Side-chain swaps in a minibinder against cytidine deaminase

The target is cytidine deaminase: MDSASAGNTNRLKQLNDLSNEDQHLISMCTLARERAYVPYSNFKVGAALRCDDGTIFSGCNVENASYGLAICAERTAIVKAVSEGKTKFTTIAIAGLNNNQFVPPCGACRQVLSEFNNPNNDMIVYLYQPEGSNVVKTSVSELLPFDFKFNELLIIK

The starting binder has 85 residues: MEQELLNMVKELKKRVDPEDRMAQKYIRFAYYFFQQGKEDGDAEAYRYGLNLIEDFREYAKEQGYNVKSLVEEIIRTTRLIIAAQ

The site is a largely helical stretch of the target from Asn16 to Arg35, with Glu131 on a nearby loop. The binder faces it with its second and third helices. Every structure and binding effect described here is computed, and none is measured. Each mutant carries one swap in the binder and is compared with the current lead, the best design so far.

Problem: Consider Y48T. Is it predicted to raise, lower or preserve binding?

Solution: It lowers predicted binding. The binder's Tyr48, on helix 3, lies against the target's Asn20, Glu21 and His24. With threonine there, the binder cannot be placed reliably, so there are no new contacts to read. Threonine may be too short to cover that surface. Tyr48 stays.

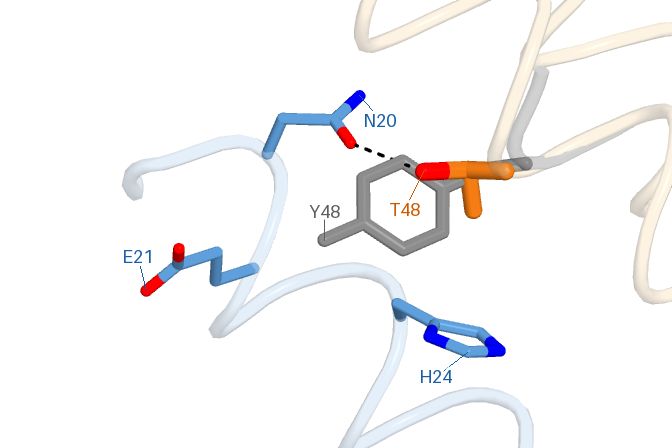
Y48T beside the target's Asn20, Glu21 and His24, with the old side chain gray, the new one orange and target residues blue. Each close-up shows one of several predicted models, with close polar atoms joined by dashes; some don't hold up in repeat predictions, and the text doesn't count them.

Problem: What's the verdict on K25I?

Solution: Very favourable, with a large predicted gain. Lys25, on binder helix 2, touches the target's Thr30 and Glu34 and forms salt bridges with Glu34 and Glu131. Isoleucine gives up the bridges and nestles against Thr30, Leu31 and Glu34. Nearby, the binder's Phe29 now reaches target Leu15 and Ile26, and binder Arg28 hydrogen-bonds to target Tyr128. Nonpolar packing seems to suit this patch better than exposed charge pairs, which compete with water. This mutant becomes the current lead.

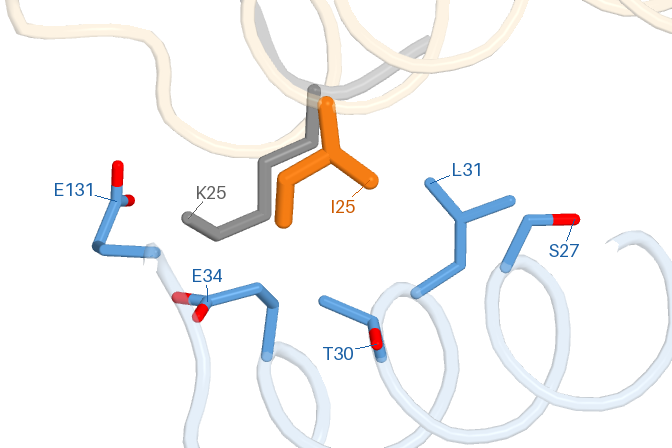
K25I with the target's Ser27, Thr30, Leu31, Glu34 and Glu131.

Problem: Is the Y26K mutant an improvement over the current lead?

Solution: No, it's a predicted step backward. Both tyrosine and lysine at this helix 2 position touch the target's Leu31, so the contacts alone don't explain the loss. A flexible, charged chain may cover leucine less well than a ring does. Tyr26 remains.

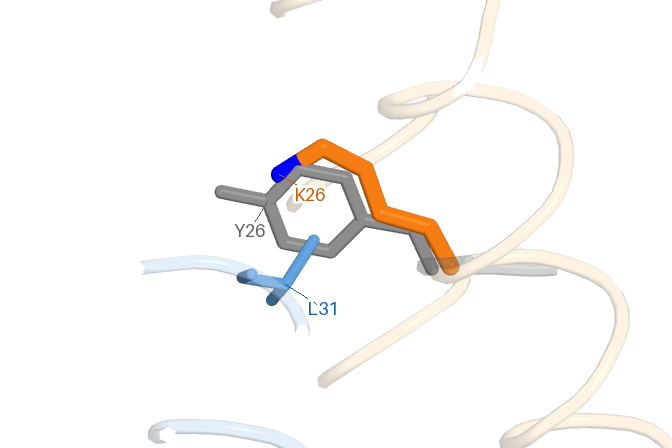
Y26K next to the target's Leu31.

Problem: Where does F33N stand relative to the current lead?

Solution: Behind it in predicted binding. Phe33, on binder helix 2, rests on the target's Asn20, Gln23 and His24, whereas asparagine makes no lasting contact. The binder's Tyr32 and Gln36 gain hydrogen bonds to the backbone of target Asn16, but binder Phe29 leaves target Leu15. The new bonds apparently cannot repay the lost packing, and Phe33 is kept.

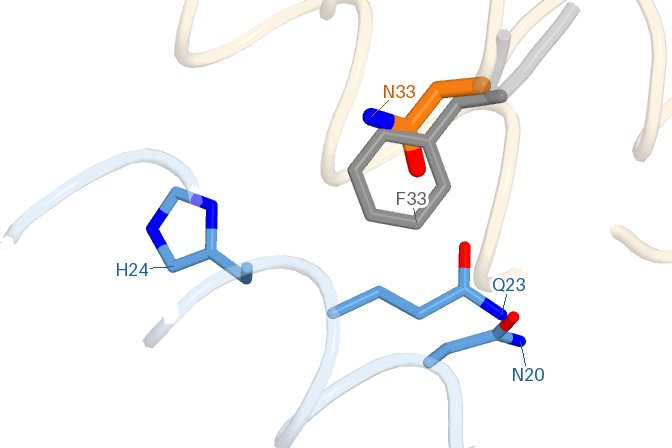
F33N with the target's Asn20, Gln23 and His24.

Problem: If we make D40R, do we lose predicted affinity?

Solution: No, we gain it. Asp40, on binder helix 2, has no stable partner on the target. Arginine hydrogen-bonds to the backbone of target Asn16, probably because it has the reach and the donor groups that aspartate lacks. D40R joins K25I in the current lead.

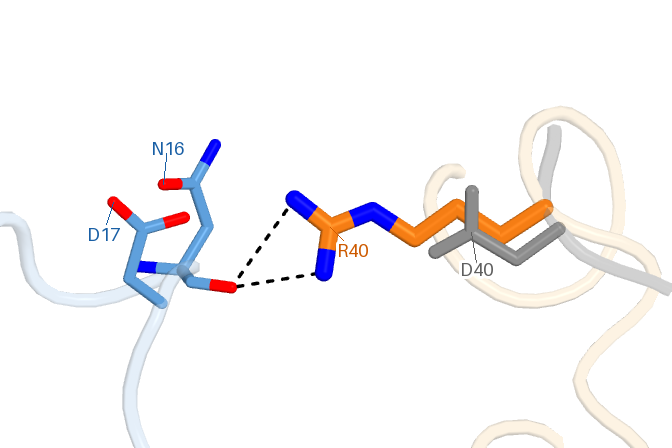
D40R near the target's Asn16 and Asp17.

Problem: Consider A45H. Does modelled binding rise, fall or hold?

Solution: It falls. Ala45, on binder helix 3, only grazes the target's Asn20. Histidine presses against it and hydrogen-bonds to both Asn20 and Gln23, and the binder's Tyr32 also engages Gln23. However, the binder's Phe33 and Asp42 lose their contacts with Asn20, and its Gln36 loses a bond to Gln23. The larger side chain seems to disturb its neighbours, so Ala45 stays.

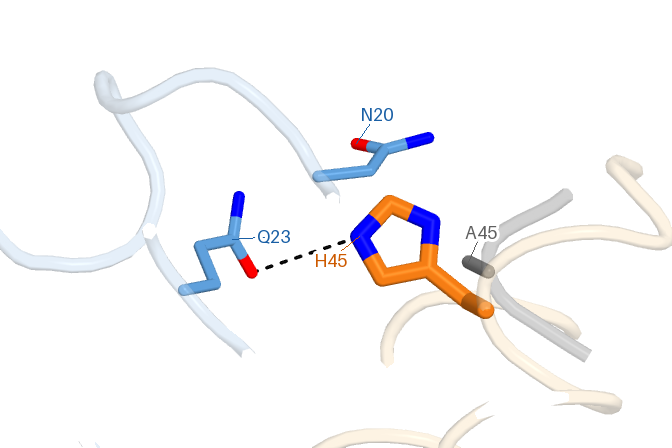
A45H beside the target's Asn20 and Gln23.

Problem: What's the verdict on Q85N?

Solution: Neutral. Predicted binding is about the same. This is the binder's last residue, in a loop, and neither amide holds a contact with the target, which is presumably why shortening it matters so little. The current lead is unchanged.

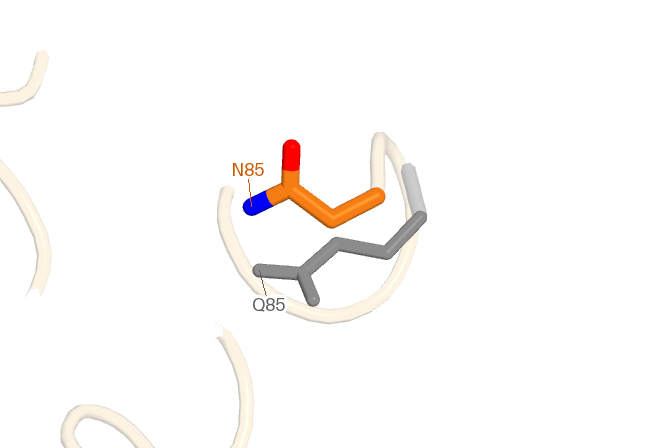
Q85N, with no target residue close enough to be drawn.

Problem: Does the Y32N mutant improve on the current lead?

Solution: Yes, it's a predicted improvement. Tyr32, on binder helix 2, leans on the target's Leu15 and Asn16 and hydrogen-bonds to the Asn16 backbone. Asparagine gives up that packing but still bonds to Asn16, and the binder's Gln36 now bonds to it too. A compact amide may leave room for a better polar network. Y32N is carried forward with K25I/D40R.

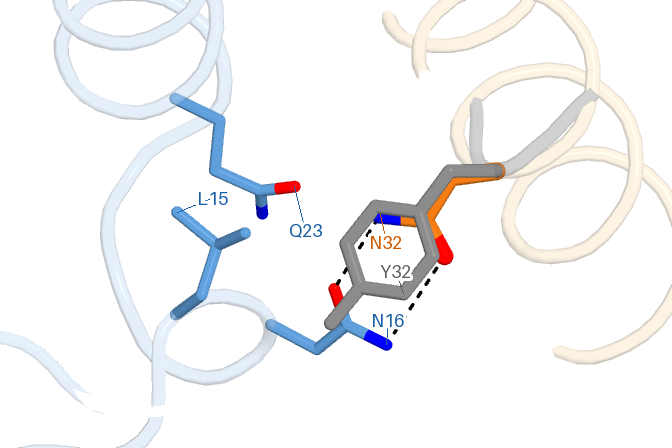
Y32N with the target's Leu15, Asn16 and Gln23.

Problem: Can you tell me where R21S stands against the current lead?

Solution: Level with it, as computed. Arg21, on binder helix 2, touches the target's Glu34 and forms a salt bridge with Glu131. Serine loses the bridge, stays against Glu34 and hydrogen-bonds to it. Either the trade is even or neither interaction contributes much. Arg21 stays.

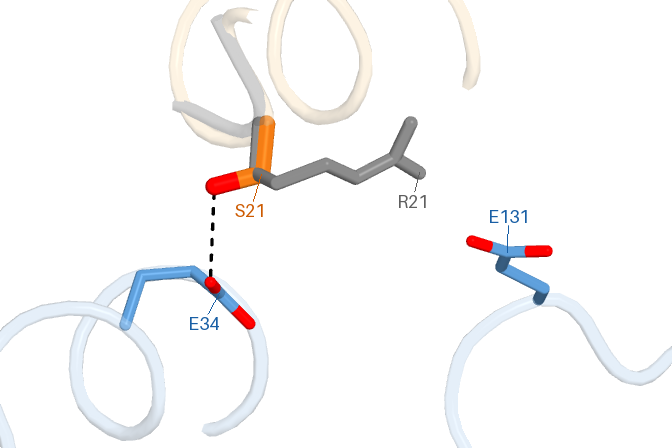
R21S near the target's Glu34 and Glu131.

Problem: If we make L52Y, do we expect to lose affinity?

Solution: Yes, predicted affinity falls. Leu52, on binder helix 3, sits against the target's Ser27. Tyrosine touches and hydrogen-bonds to both His24 and Ser27, but binder Phe29 comes away from target Thr30 and Tyr128, and binder Phe33 from His24. The added bulk probably displaces rings whose packing is worth more. Leu52 is kept.

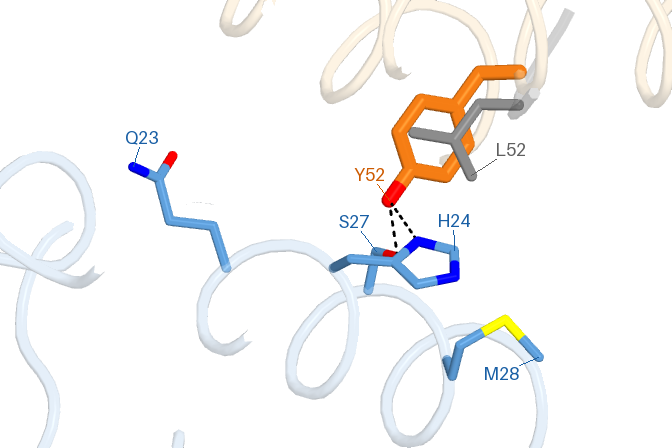
L52Y with the target's Gln23, His24, Ser27 and Met28.

Problem: Consider Y48H. Does it raise, lower or preserve computed binding?

Solution: It preserves it. Like tyrosine, histidine on helix 3 covers the target's Asn20, Glu21 and His24. It adds a hydrogen bond to His24, while the binder's Glu44 loses hold of Asn20. Set beside threonine, this suggests that a flat ring is what counts. The current lead retains Tyr48.

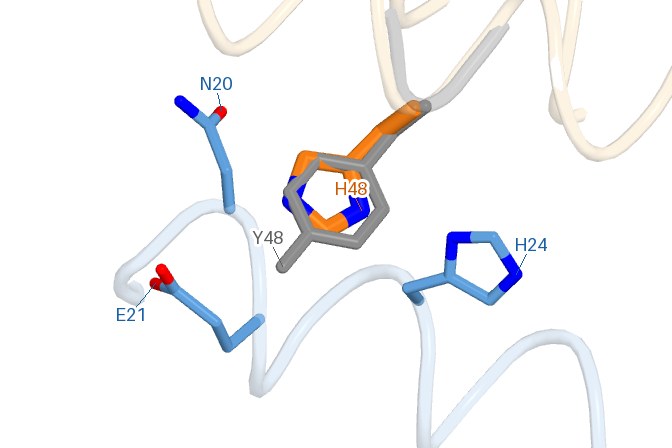
Y48H beside the target's Asn20, Glu21 and His24.

Problem: What's the verdict on E44D?

Solution: Neutral, with little change in predicted binding. Glu44, on binder helix 3, lies against the target's Asn20 and hydrogen-bonds to it. The shorter aspartate keeps only the bond, so that packing appears dispensable. Glu44 remains.

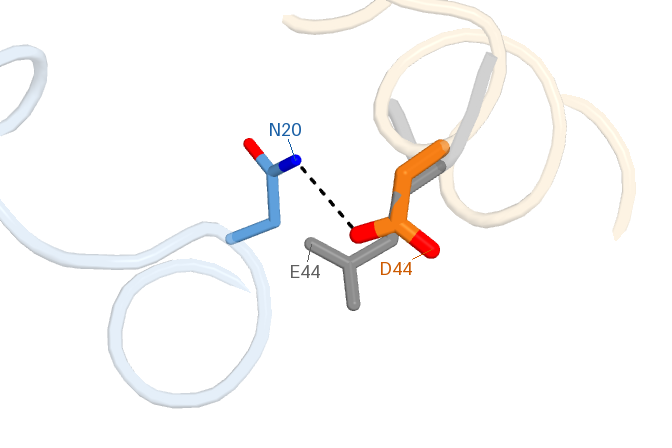
E44D next to the target's Asn20.

Problem: Is R40K an improvement over the current lead?

Solution: No, it's predicted to be on par. Lysine reaches from helix 2 to bond with the backbone of target Asn16, as arginine does, although binder Glu44 parts from target Asn20. Either long, positively charged donor seems to serve. Arg40 stays.

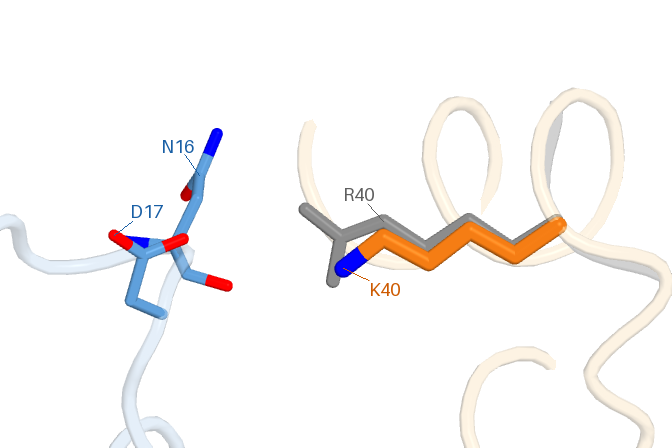
R40K near the target's Asn16 and Asp17.

Problem: Where does the Y48N mutant stand relative to the current lead?

Solution: Behind it, by prediction. Asparagine hydrogen-bonds to the backbone of target Asn20 but gives up tyrosine's spread across Asn20, Glu21 and His24. The binder's Phe33 also loses touch with Asn20. With threonine worse and histidine level, this strengthens the case for a ring here on helix 3. Tyr48 is kept.

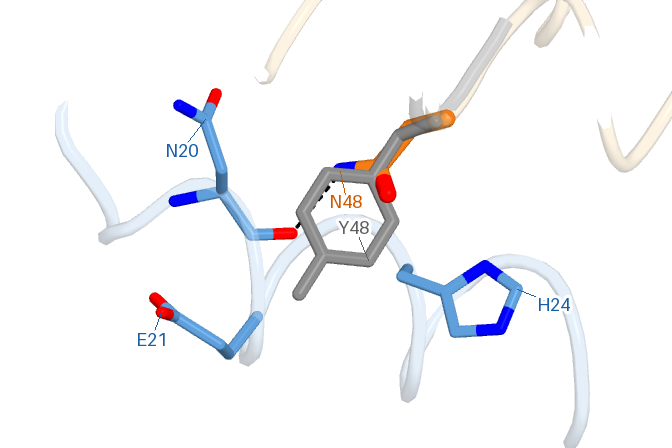
Y48N with the target's Asn20, Glu21 and His24.

Problem: If we make Y26F, do we lose modelled affinity?

Solution: No, it is kept. Phenylalanine on helix 2 meets the target's Leu31 as tyrosine does, though binder Glu44 no longer rests against target Asn20. Given the result with lysine, the ring seems useful and its hydroxyl optional. The current lead keeps Tyr26.

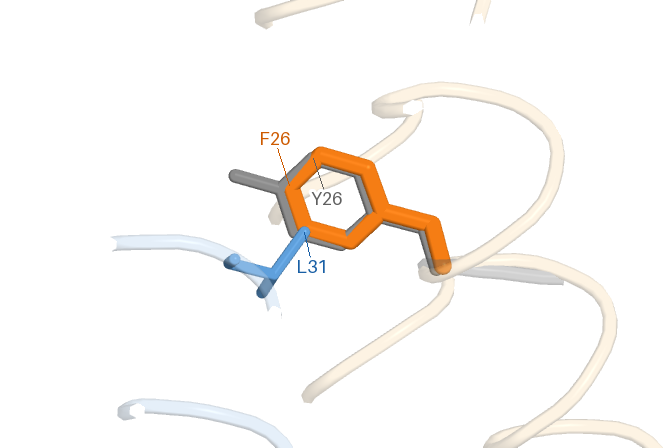
Y26F next to the target's Leu31.

Problem: Consider R28D. Is it expected to strengthen, weaken or preserve binding?

Solution: Predicted binding is preserved. Arg28, on binder helix 2, hydrogen-bonds to the target's Tyr128 and lies along Glu131. Aspartate reverses the charge and keeps no regular contact, so those interactions seem to add little. The swap is not carried forward.

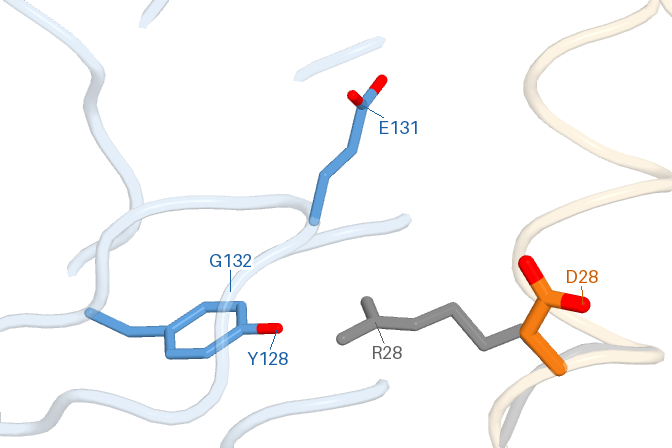
R28D near the target's Tyr128, Glu131 and Gly132.

Problem: What's the verdict on R28H?

Solution: Neutral in predicted binding. Histidine also gives up arginine's contacts with target Tyr128 and Glu131 and finds no lasting replacement, which supports reading this position as tolerant. Arg28 remains.

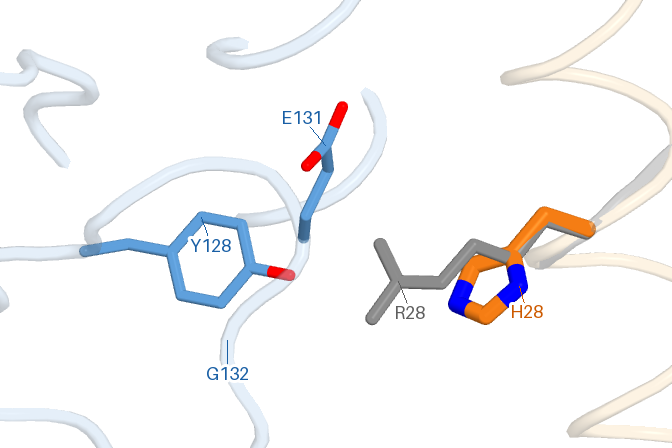
R28H with the target's Tyr128, Glu131 and Gly132.

Problem: Is the L52I mutant an improvement over the current lead?

Solution: No, the prediction puts it on par. Isoleucine on helix 3 touches the target's His24 in place of Ser27, and binder Glu44 loses its packing against target Asn20. Unlike tyrosine, it leaves the contacts of binder Phe29 and Phe33 intact, perhaps because it matches leucine in size. Leu52 stays.

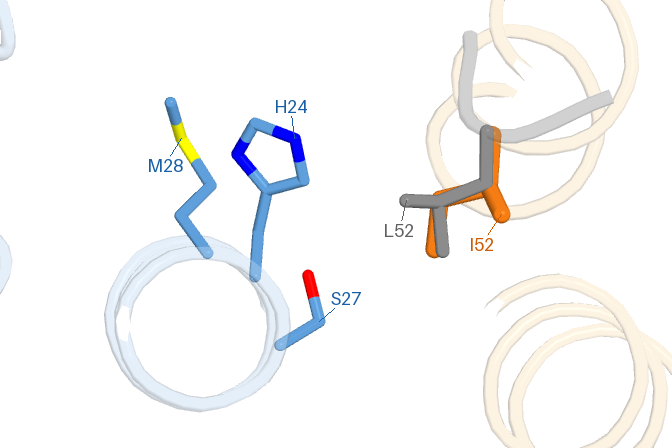
L52I beside the target's His24, Ser27 and Met28.

The best design overall is K25I/Y32N/D40R, predicted to bind far better than the start and with a confidently modelled interface: MEQELLNMVKELKKRVDPEDRMAQIYIRFAYNFFQQGKERGDAEAYRYGLNLIEDFREYAKEQGYNVKSLVEEIIRTTRLIIAAQ

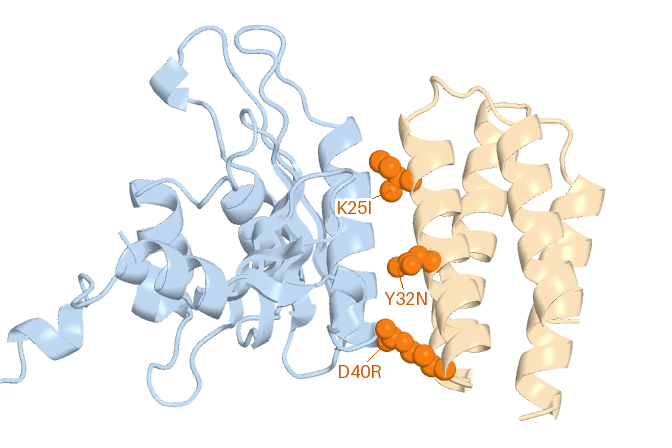
The whole final complex, with the target pale blue, the binder pale orange and the K25I/Y32N/D40R side chains as orange spheres.

So what does this target want from a binder? Around the target's Thr30 and Leu31, the predictions favour nonpolar packing from helix 2: isoleucine over lysine at binder position 25, and tyrosine or phenylalanine at 26. The binder's Met22 and Phe29 extend that surface, though no mutant tests them directly. Over the target's Asn20 to His24, the predictions favour rings, with phenylalanine at binder position 33 and tyrosine or histidine at 48.

Near the target's Asn16, they favour hydrogen bonding: asparagine at binder position 32, accompanied by Gln36, and arginine or lysine at 40. Binder positions 21, 28, 44 and 85 tolerate the swaps tried.

The swaps to avoid, on these predictions, are small polar residues at binder positions 33 and 48, lysine at 26, and added bulk at 45 and 52. Alanine suits 45, and leucine or isoleucine suits 52. A new hydrogen bond has to be weighed against whatever packing the swap removes, including that of its neighbours.